# Changing a minibinder against an HPr family phosphocarrier protein

The target was an HPr family phosphocarrier protein from a Lachnospiraceae bacterium.

Target sequence: MVQKKVTIKNPTGMNLRPAENLCKVALRYQAHSNFEFNGGTFNLKSILSVLGSSARCGDEITVTCSGPEEQEALDAIIKAIEAGLGE

Starting binder sequence: VSEEAIDDILEIILVEQREILEKIERIIGNGNPSSKKEIRSLIAQLEILDKIQEKFLEIQQEEREKKRKEQ

The two are predicted to dock like this:
């Protein structure tokens, strides 16, 4: 299990297109990938879960990945978030 | 079923969910109150796709594990 805190940088936060872009990244890796926000845990492989988080630009989340590709998944997810999720 | 086929199916499911969500957003943005039944149907479709995705993720994990063992 690996984890890292990251701040959401894209203007619309976890809206539809950023959420889809984030899910695409998570789906590439053999790891259980979640993020924690506001006391909730959200599944990065479910677009419904990511949208339900309501995380916004400037919110800090904790990404957690567990599995055979946990480090690769974490690195890719953090990079995608820091790049702005296609915004 | 090959790894590539499973990966393609997972992307198709994600794209379908995104398209349904876009449709819901347009219906809500139009402000038409008569659309409640349509929104409920679209939400049911999203829930079904989420369950199907979960099953294909299990299959993907099994196929990738088999491939690692066959070195």
């Amino acid at each position: 299990m690996v984890q890292k805190k990251v701040t959401i940088k894209n203007p619309t936060g976890m809206n539809l297109r950023p959420a889809e872009n984030l899910c695409k990244v998570a789906l590439r890796y053999q790891a259980h990938s979640n993020f924690e926000f506001n006391g909730g845990t959200f599944n990065l492989k479910s677009i419904l879960s990511v949208l339900g988080s309501s995380a916004r630009c400037g919110d800090e989340i904790t990404v957690t990945c567990s599995g055979p590709e946990e480090q690769e998944a974490l690195d890719a997810i953090i990079k995608a978030i820091e790049a702005g999720l296609g915004e | 079923v090959s790894e590539e086929a499973i990966d393609d199916i997972l992307e198709i499911i994600l794209v379908e969910q995104r398209e349904i969500l876009e449709k819901i957003e347009r219906i809500i943005g139009n402000g038409n109150p008569s659309s409640k039944k349509e929104i409920r149907s679209l939400i049911a479709q999203l829930e079904i796709l989420d369950k199907i995705q979960e099953k294909f993720l299990e299959i993907q994990q099994e196929e990738r594990e088999k491939k690692r063992k066959e070195q």

Every structure and every shift in binding described here was computed, not measured.

## Candidate 1: V15A+Q17S+R64A

V15A+Q17S+R64A was predicted to bind worse than the starting design. Binder Q17 had rested against target I47, while R64 had hydrogen-bonded to the target's R28 backbone and leaned on its Q30. Shorter side chains plausibly gave up these contacts, but the candidate could not be placed reliably, and no single change could be blamed.

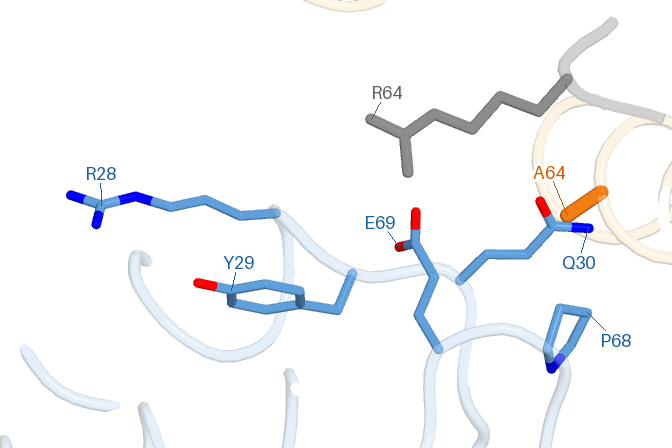
R64A overlaid on the earlier pose near target R28 and Q30, with the old side chain gray, the new one orange and target residues blue. Dashes in these pictures mark polar contacts in a single prediction; only those that persist from model to model count as bonds in the text.

## Candidate 2: D50N

D50N was predicted to bind far more tightly and became the running best. The aspartate had hydrogen-bonded to target S46, whereas the asparagine only grazed target L48. Binder Q60 gained a hydrogen bond to the target's L27 backbone. Removing a charge beside a hydrophobic residue may have eased burial, though the contacts hardly explained so large a gain.

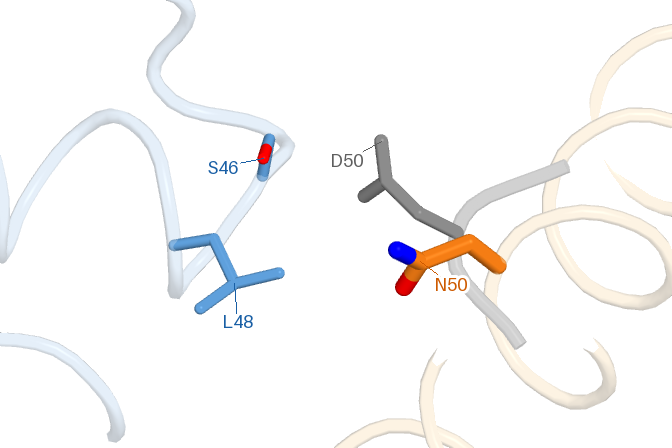
D50N beside target S46 and L48.

## Candidate 3: E11Q+R18N

E11Q+R18N was a much poorer predicted binder than the running best. Binder E11 had formed a salt bridge with target K24, and binder R18 another with target E20 while lying against target L16 and I47. Neutral amides could preserve neither bridge, a possible cause, although the new pose was uncertain.

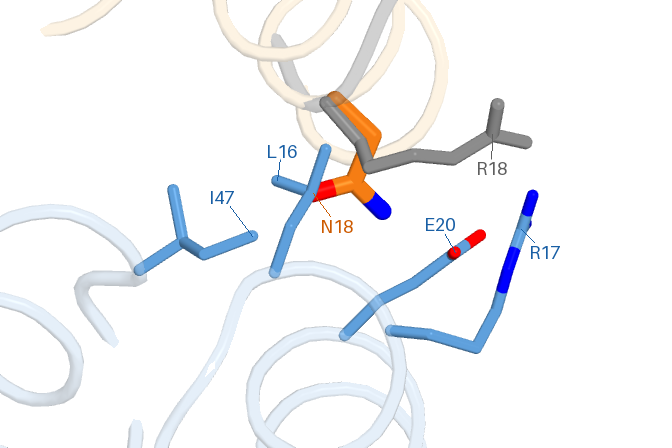
R18N with target L16, R17, E20 and I47.

## Candidate 4: N50A+Q53R+Q61R

Together, N50A+Q53R+Q61R were expected to hurt badly. Binder N50 and Q61 had made only glancing contacts, but Q53 had hydrogen-bonded to the backbone of target K45. An arginine might have fitted poorly beside that lysine, but no dependable pose emerged to support the idea.

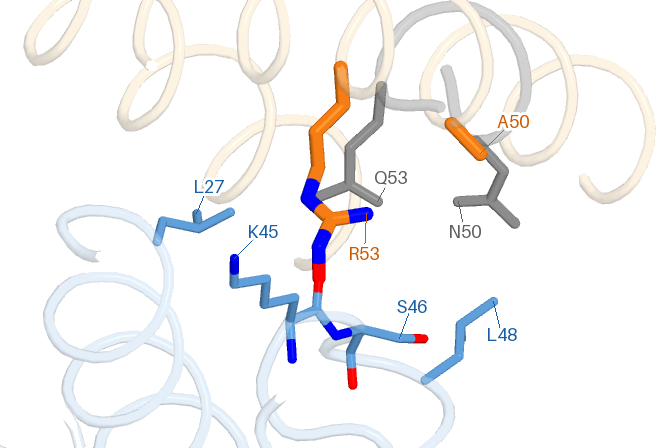
Q53R and N50A near target K45, S46 and L48.

## Candidate 5: E11N

With E11N, the design was predicted to bind far more weakly. The glutamate had lain along target K24 and paired with its charge; the shorter, neutral asparagine scarcely reached it. Binder R18 also slipped off target L16, so the cost may have extended beyond the changed position.

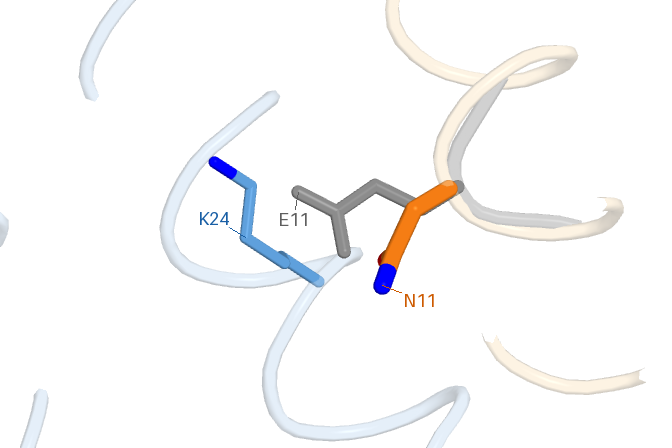
E11N next to target K24.

## Candidate 6: L14Q+E22D+Q60R

L14Q+E22D+Q60R was predicted to bind much worse. On the binder's first helix, L14 had nestled among target E20, C23, K24, L27 and I47, a partly hydrophobic site probably ill suited to glutamine. However, the other changes also put contacts with target L16 and the L27 backbone at risk, and the new arrangement remained unresolved.

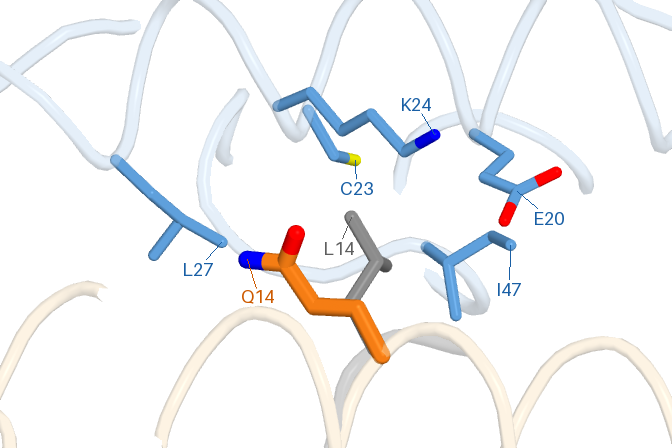
L14Q overlaid on the earlier pose among target E20, C23, K24, L27 and I47.

## Candidate 7: V15T+Q45E+Q61S

V15T+Q45E+Q61S was a better predicted binder, and all three changes joined D50N in the running best. Binder S61 hydrogen-bonded to target Q30, which the glutamine had only brushed. Binder position 15 still just skimmed target E20, and position 45 had no lasting contact. Elsewhere, binder L57 settled against target K45, while binder E11 lost its salt bridge. The gain could not be assigned to one change.

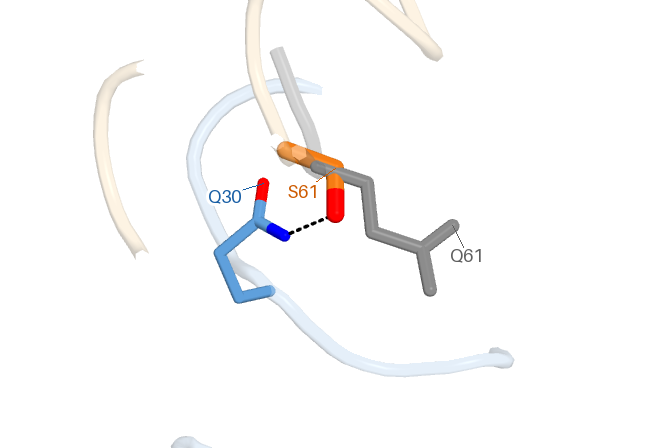
Q61S beside target Q30.

## Candidate 8: E11Y+R64E

E11Y+R64E was expected to help, and both changes were carried forward. Binder Y11 kept the contact with target K24. On the second helix, R64 had bonded to the target's R28 backbone and paired with its E69. In a shifted pose, E64 instead hydrogen-bonded to the backbone of target A31 and H32 and formed a salt bridge with target K45. Backbone amides and a lysine suit a carboxylate, though this pair alone could not apportion the credit.

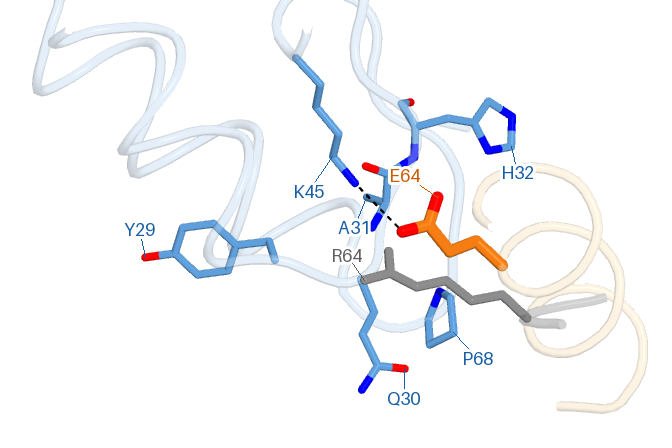
R64E near target Q30, A31, H32 and K45, with the old binder overlaid on the new pose.

## Candidate 9: Y11N+N30K

Y11N+N30K was predicted to bind about as well as the running best and was not kept. Binder N11 left target K24 and only grazed target L27, while binder position 30 stayed out of contact. Asparagine at 11 had been costly earlier, so this position perhaps mattered less in the shifted pose, unless N30K compensated.

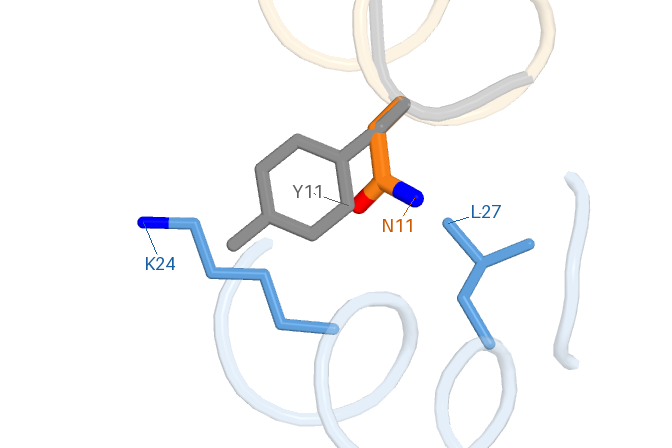
Y11N with target K24 and L27.

## Candidate 10: Q53H+E64R

Q53H+E64R gave a far poorer predicted binder. The histidine retained the hydrogen bond to the target's K45 backbone but lost glutamine's contacts with target S46. The arginine reached the target's Y29 backbone, giving up its A31, H32 and K45. Both losses may have contributed.

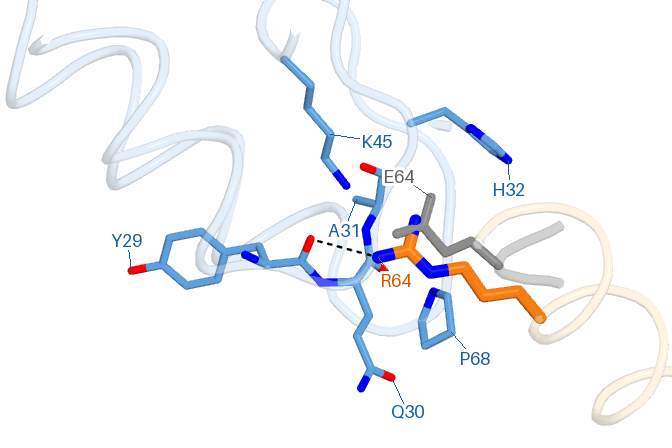
E64R among target Y29, Q30, A31, H32 and K45.

## Candidate 11: E64R

On its own, E64R was predicted to bind worse. The pose shifted, and the arginine returned to target R28 and E69 in place of A31, H32 and K45. Binder Q53 also lost its hydrogen bond to target S46. This isolated reversal suggested that glutamate had contributed to the gain from E11Y+R64E.

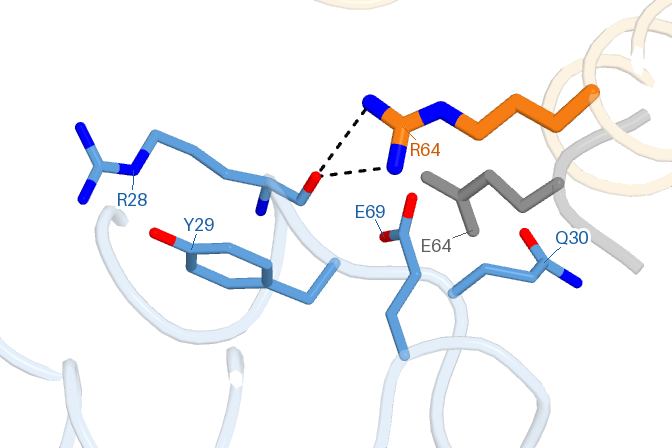
E64R near target R28, Q30 and E69, with the old binder superimposed on the new pose.

## Candidate 12: L57V

L57V was expected to hurt greatly. The leucine had rested against target K45, but valine made no persistent contact. Binder E64 also lost its salt bridge to that lysine and its bond to the target's H32 backbone. Leucine's extra reach may have held the lysine in place for pairing.

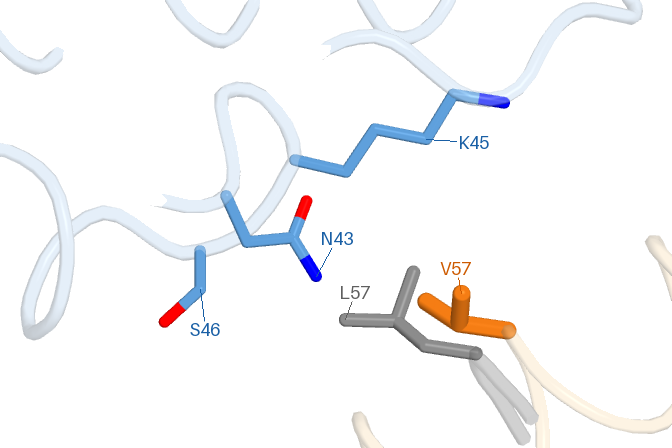
L57V beside target N43, K45 and S46.

## Candidate 13: E65A

The E65A candidate was predicted to bind more weakly. Binder E65 had lain against target H32 and hydrogen-bonded to target S66. Alanine did neither, presumably for want of length and a polar tip, and binder S61 also lost touch with target H32.

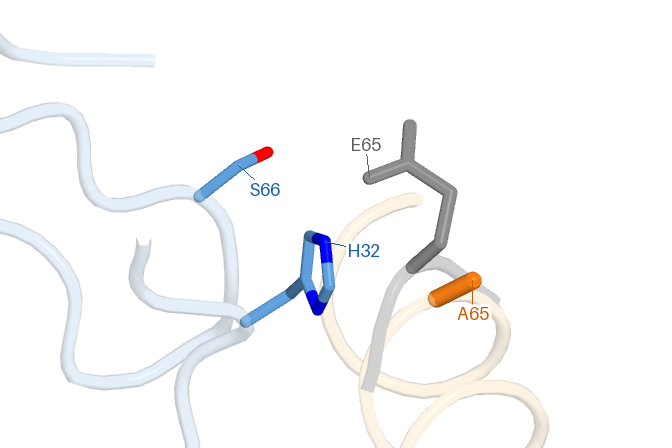
E65A with target H32 and S66.

## Candidate 14: E64K

E64K was predicted to bind far worse. Of the glutamate's contacts, lysine kept only the one with target Q30. It could neither accept hydrogen bonds from backbone amides nor pair with target K45, which again pointed to a site suited to an acid.

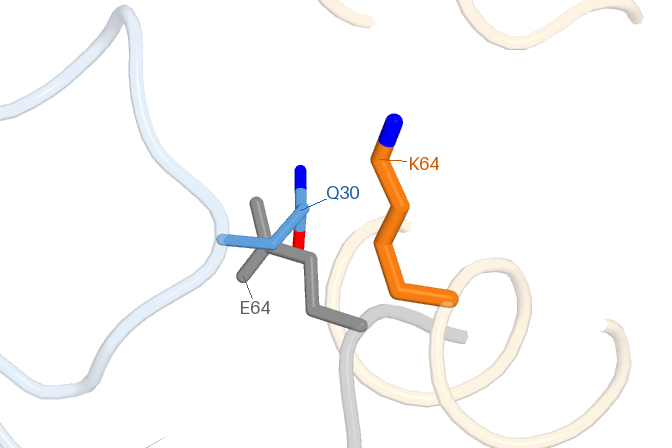
E64K beside target Q30, with the old binder overlaid on the new pose.

## Candidate 15: L10F

L10F made a poorer predicted binder. Both side chains touched target L27, but with phenylalanine present, binder L14 no longer did. The larger ring may have displaced its neighbor's contact without adding one of its own.

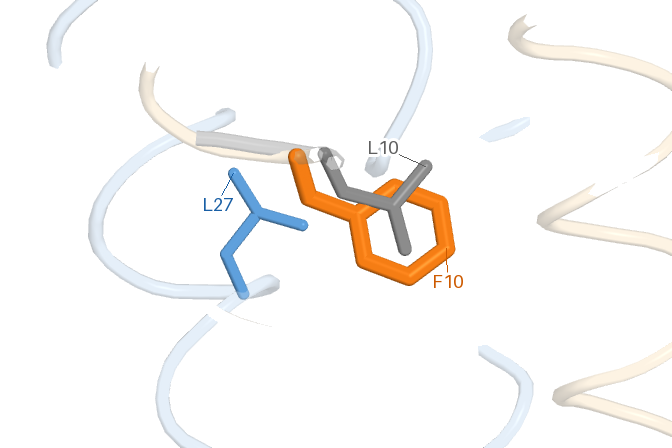
L10F next to target L27.

## Candidate 16: S35A+E47F+E64R

S35A+E47F+E64R was expected to hurt. Binder positions 35, in the loop, and 47, on the second helix, had no stable target contact before or after. The arginine again turned to target R28 and E69 as the pose shifted, and the outcome resembled that of E64R alone.

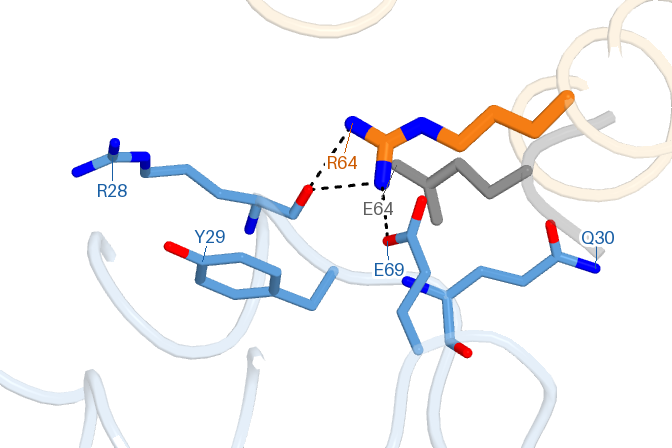
E64R with target R28, Q30 and E69, the old binder laid over the new pose.

## Candidate 17: E65K

With E65K, the binder was predicted to bind much more weakly. Like alanine, lysine lost the contacts with target H32 and S66. Binder R68 additionally traded its hydrogen bond to target S66 for a salt bridge with target E70, which might account for the larger penalty.

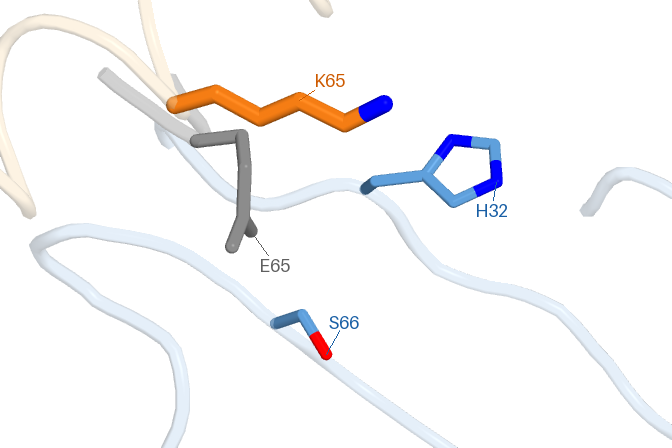
E65K near target H32 and S66.

## Candidate 18: D7L+E64R

D7L+E64R was expected to make little difference, and the running best stood. Binder D7 had made no lasting contact, whereas L7 lay against target L27 and R28. The pose shifted, and binder R64 lacked glutamate's bonds to target A31, H32 and K45. The new packing may have offset that loss.

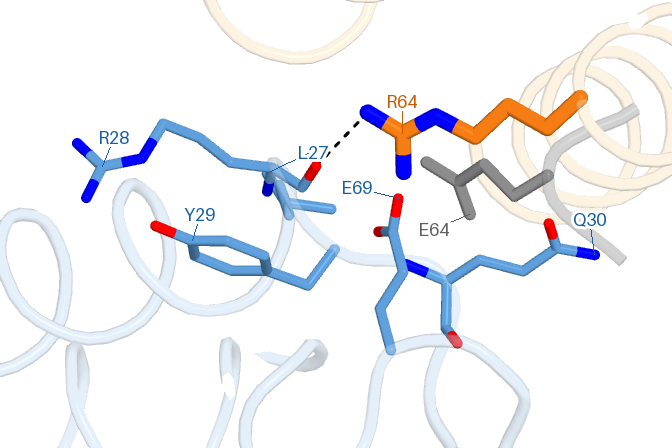
E64R near target R28, Y29 and Q30, with the old binder superimposed on the new pose.

## Candidate 19: D7L+I20V

D7L+I20V was predicted to bind worse. Binder L7 again reached target L27 and R28, and binder position 20 stayed off the interface. However, binder L14, N50 and Q53 lost contacts with target L27, L48 and S46, respectively. Any benefit of L7 may have depended on the pose, or I20V may have carried its own cost.

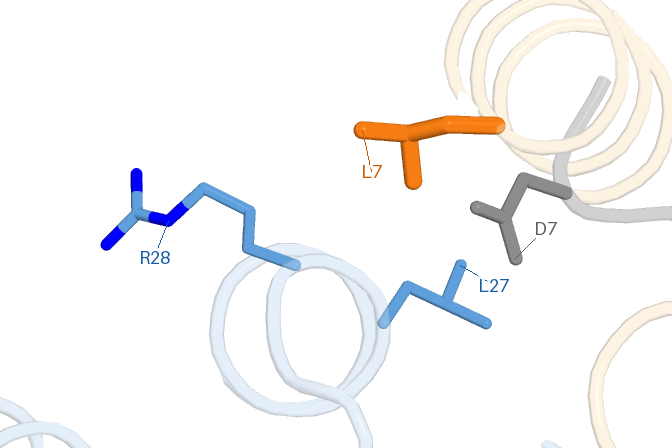
D7L beside target L27 and R28.

## The overall best design

Candidate 8 was the overall best, carrying E11Y+V15T+Q45E+D50N+Q61S+R64E. It was predicted to bind far better than the start, with a confidently modelled interface.

Final sequence: VSEEAIDDILYIILTEQREILEKIERIIGNGNPSSKKEIRSLIAELEILNKIQEKFLEIQSEEEEKKRKEQ

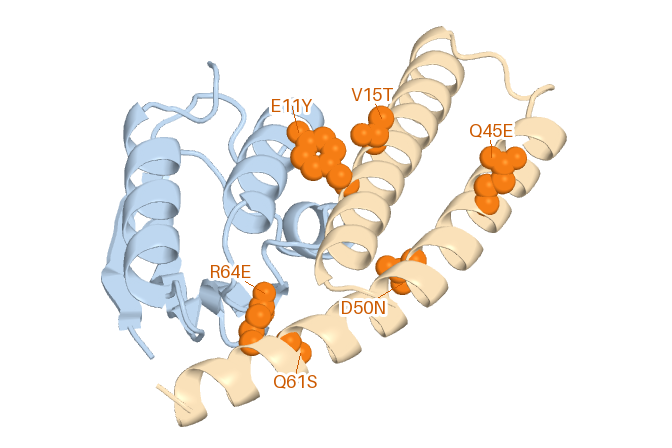
The final complex, with the target pale blue, the binder pale orange and side chains differing from the start as orange spheres.

## What this target wanted from a binder

On the binder's first helix, the predictions favored leucines at 10, 14 and 21 against target L16, C23, L27, I47 and L48, with binder R18 pairing with target E20. Among these positions, only 10 was changed alone. Binder Y11 covered target K24, though the need for that contact seemed to depend on context.

On the second helix, they favored neutral asparagine over aspartate at 50, beside target L48. Target K45 was surrounded by binder Q53 at its backbone, L57 packed against it and E64 at its charge, with that glutamate also bonding to the target's A31 and H32 backbone. A second glutamate at 65 engaged target H32 and S66.

The predictions argued against positive charge at binder 64 or 65, shorter side chains at 57 or 65, and a bulky ring at 10. Even a conservative change such as L57V was costly in the model, and losses often extended to contacts made by neighboring residues.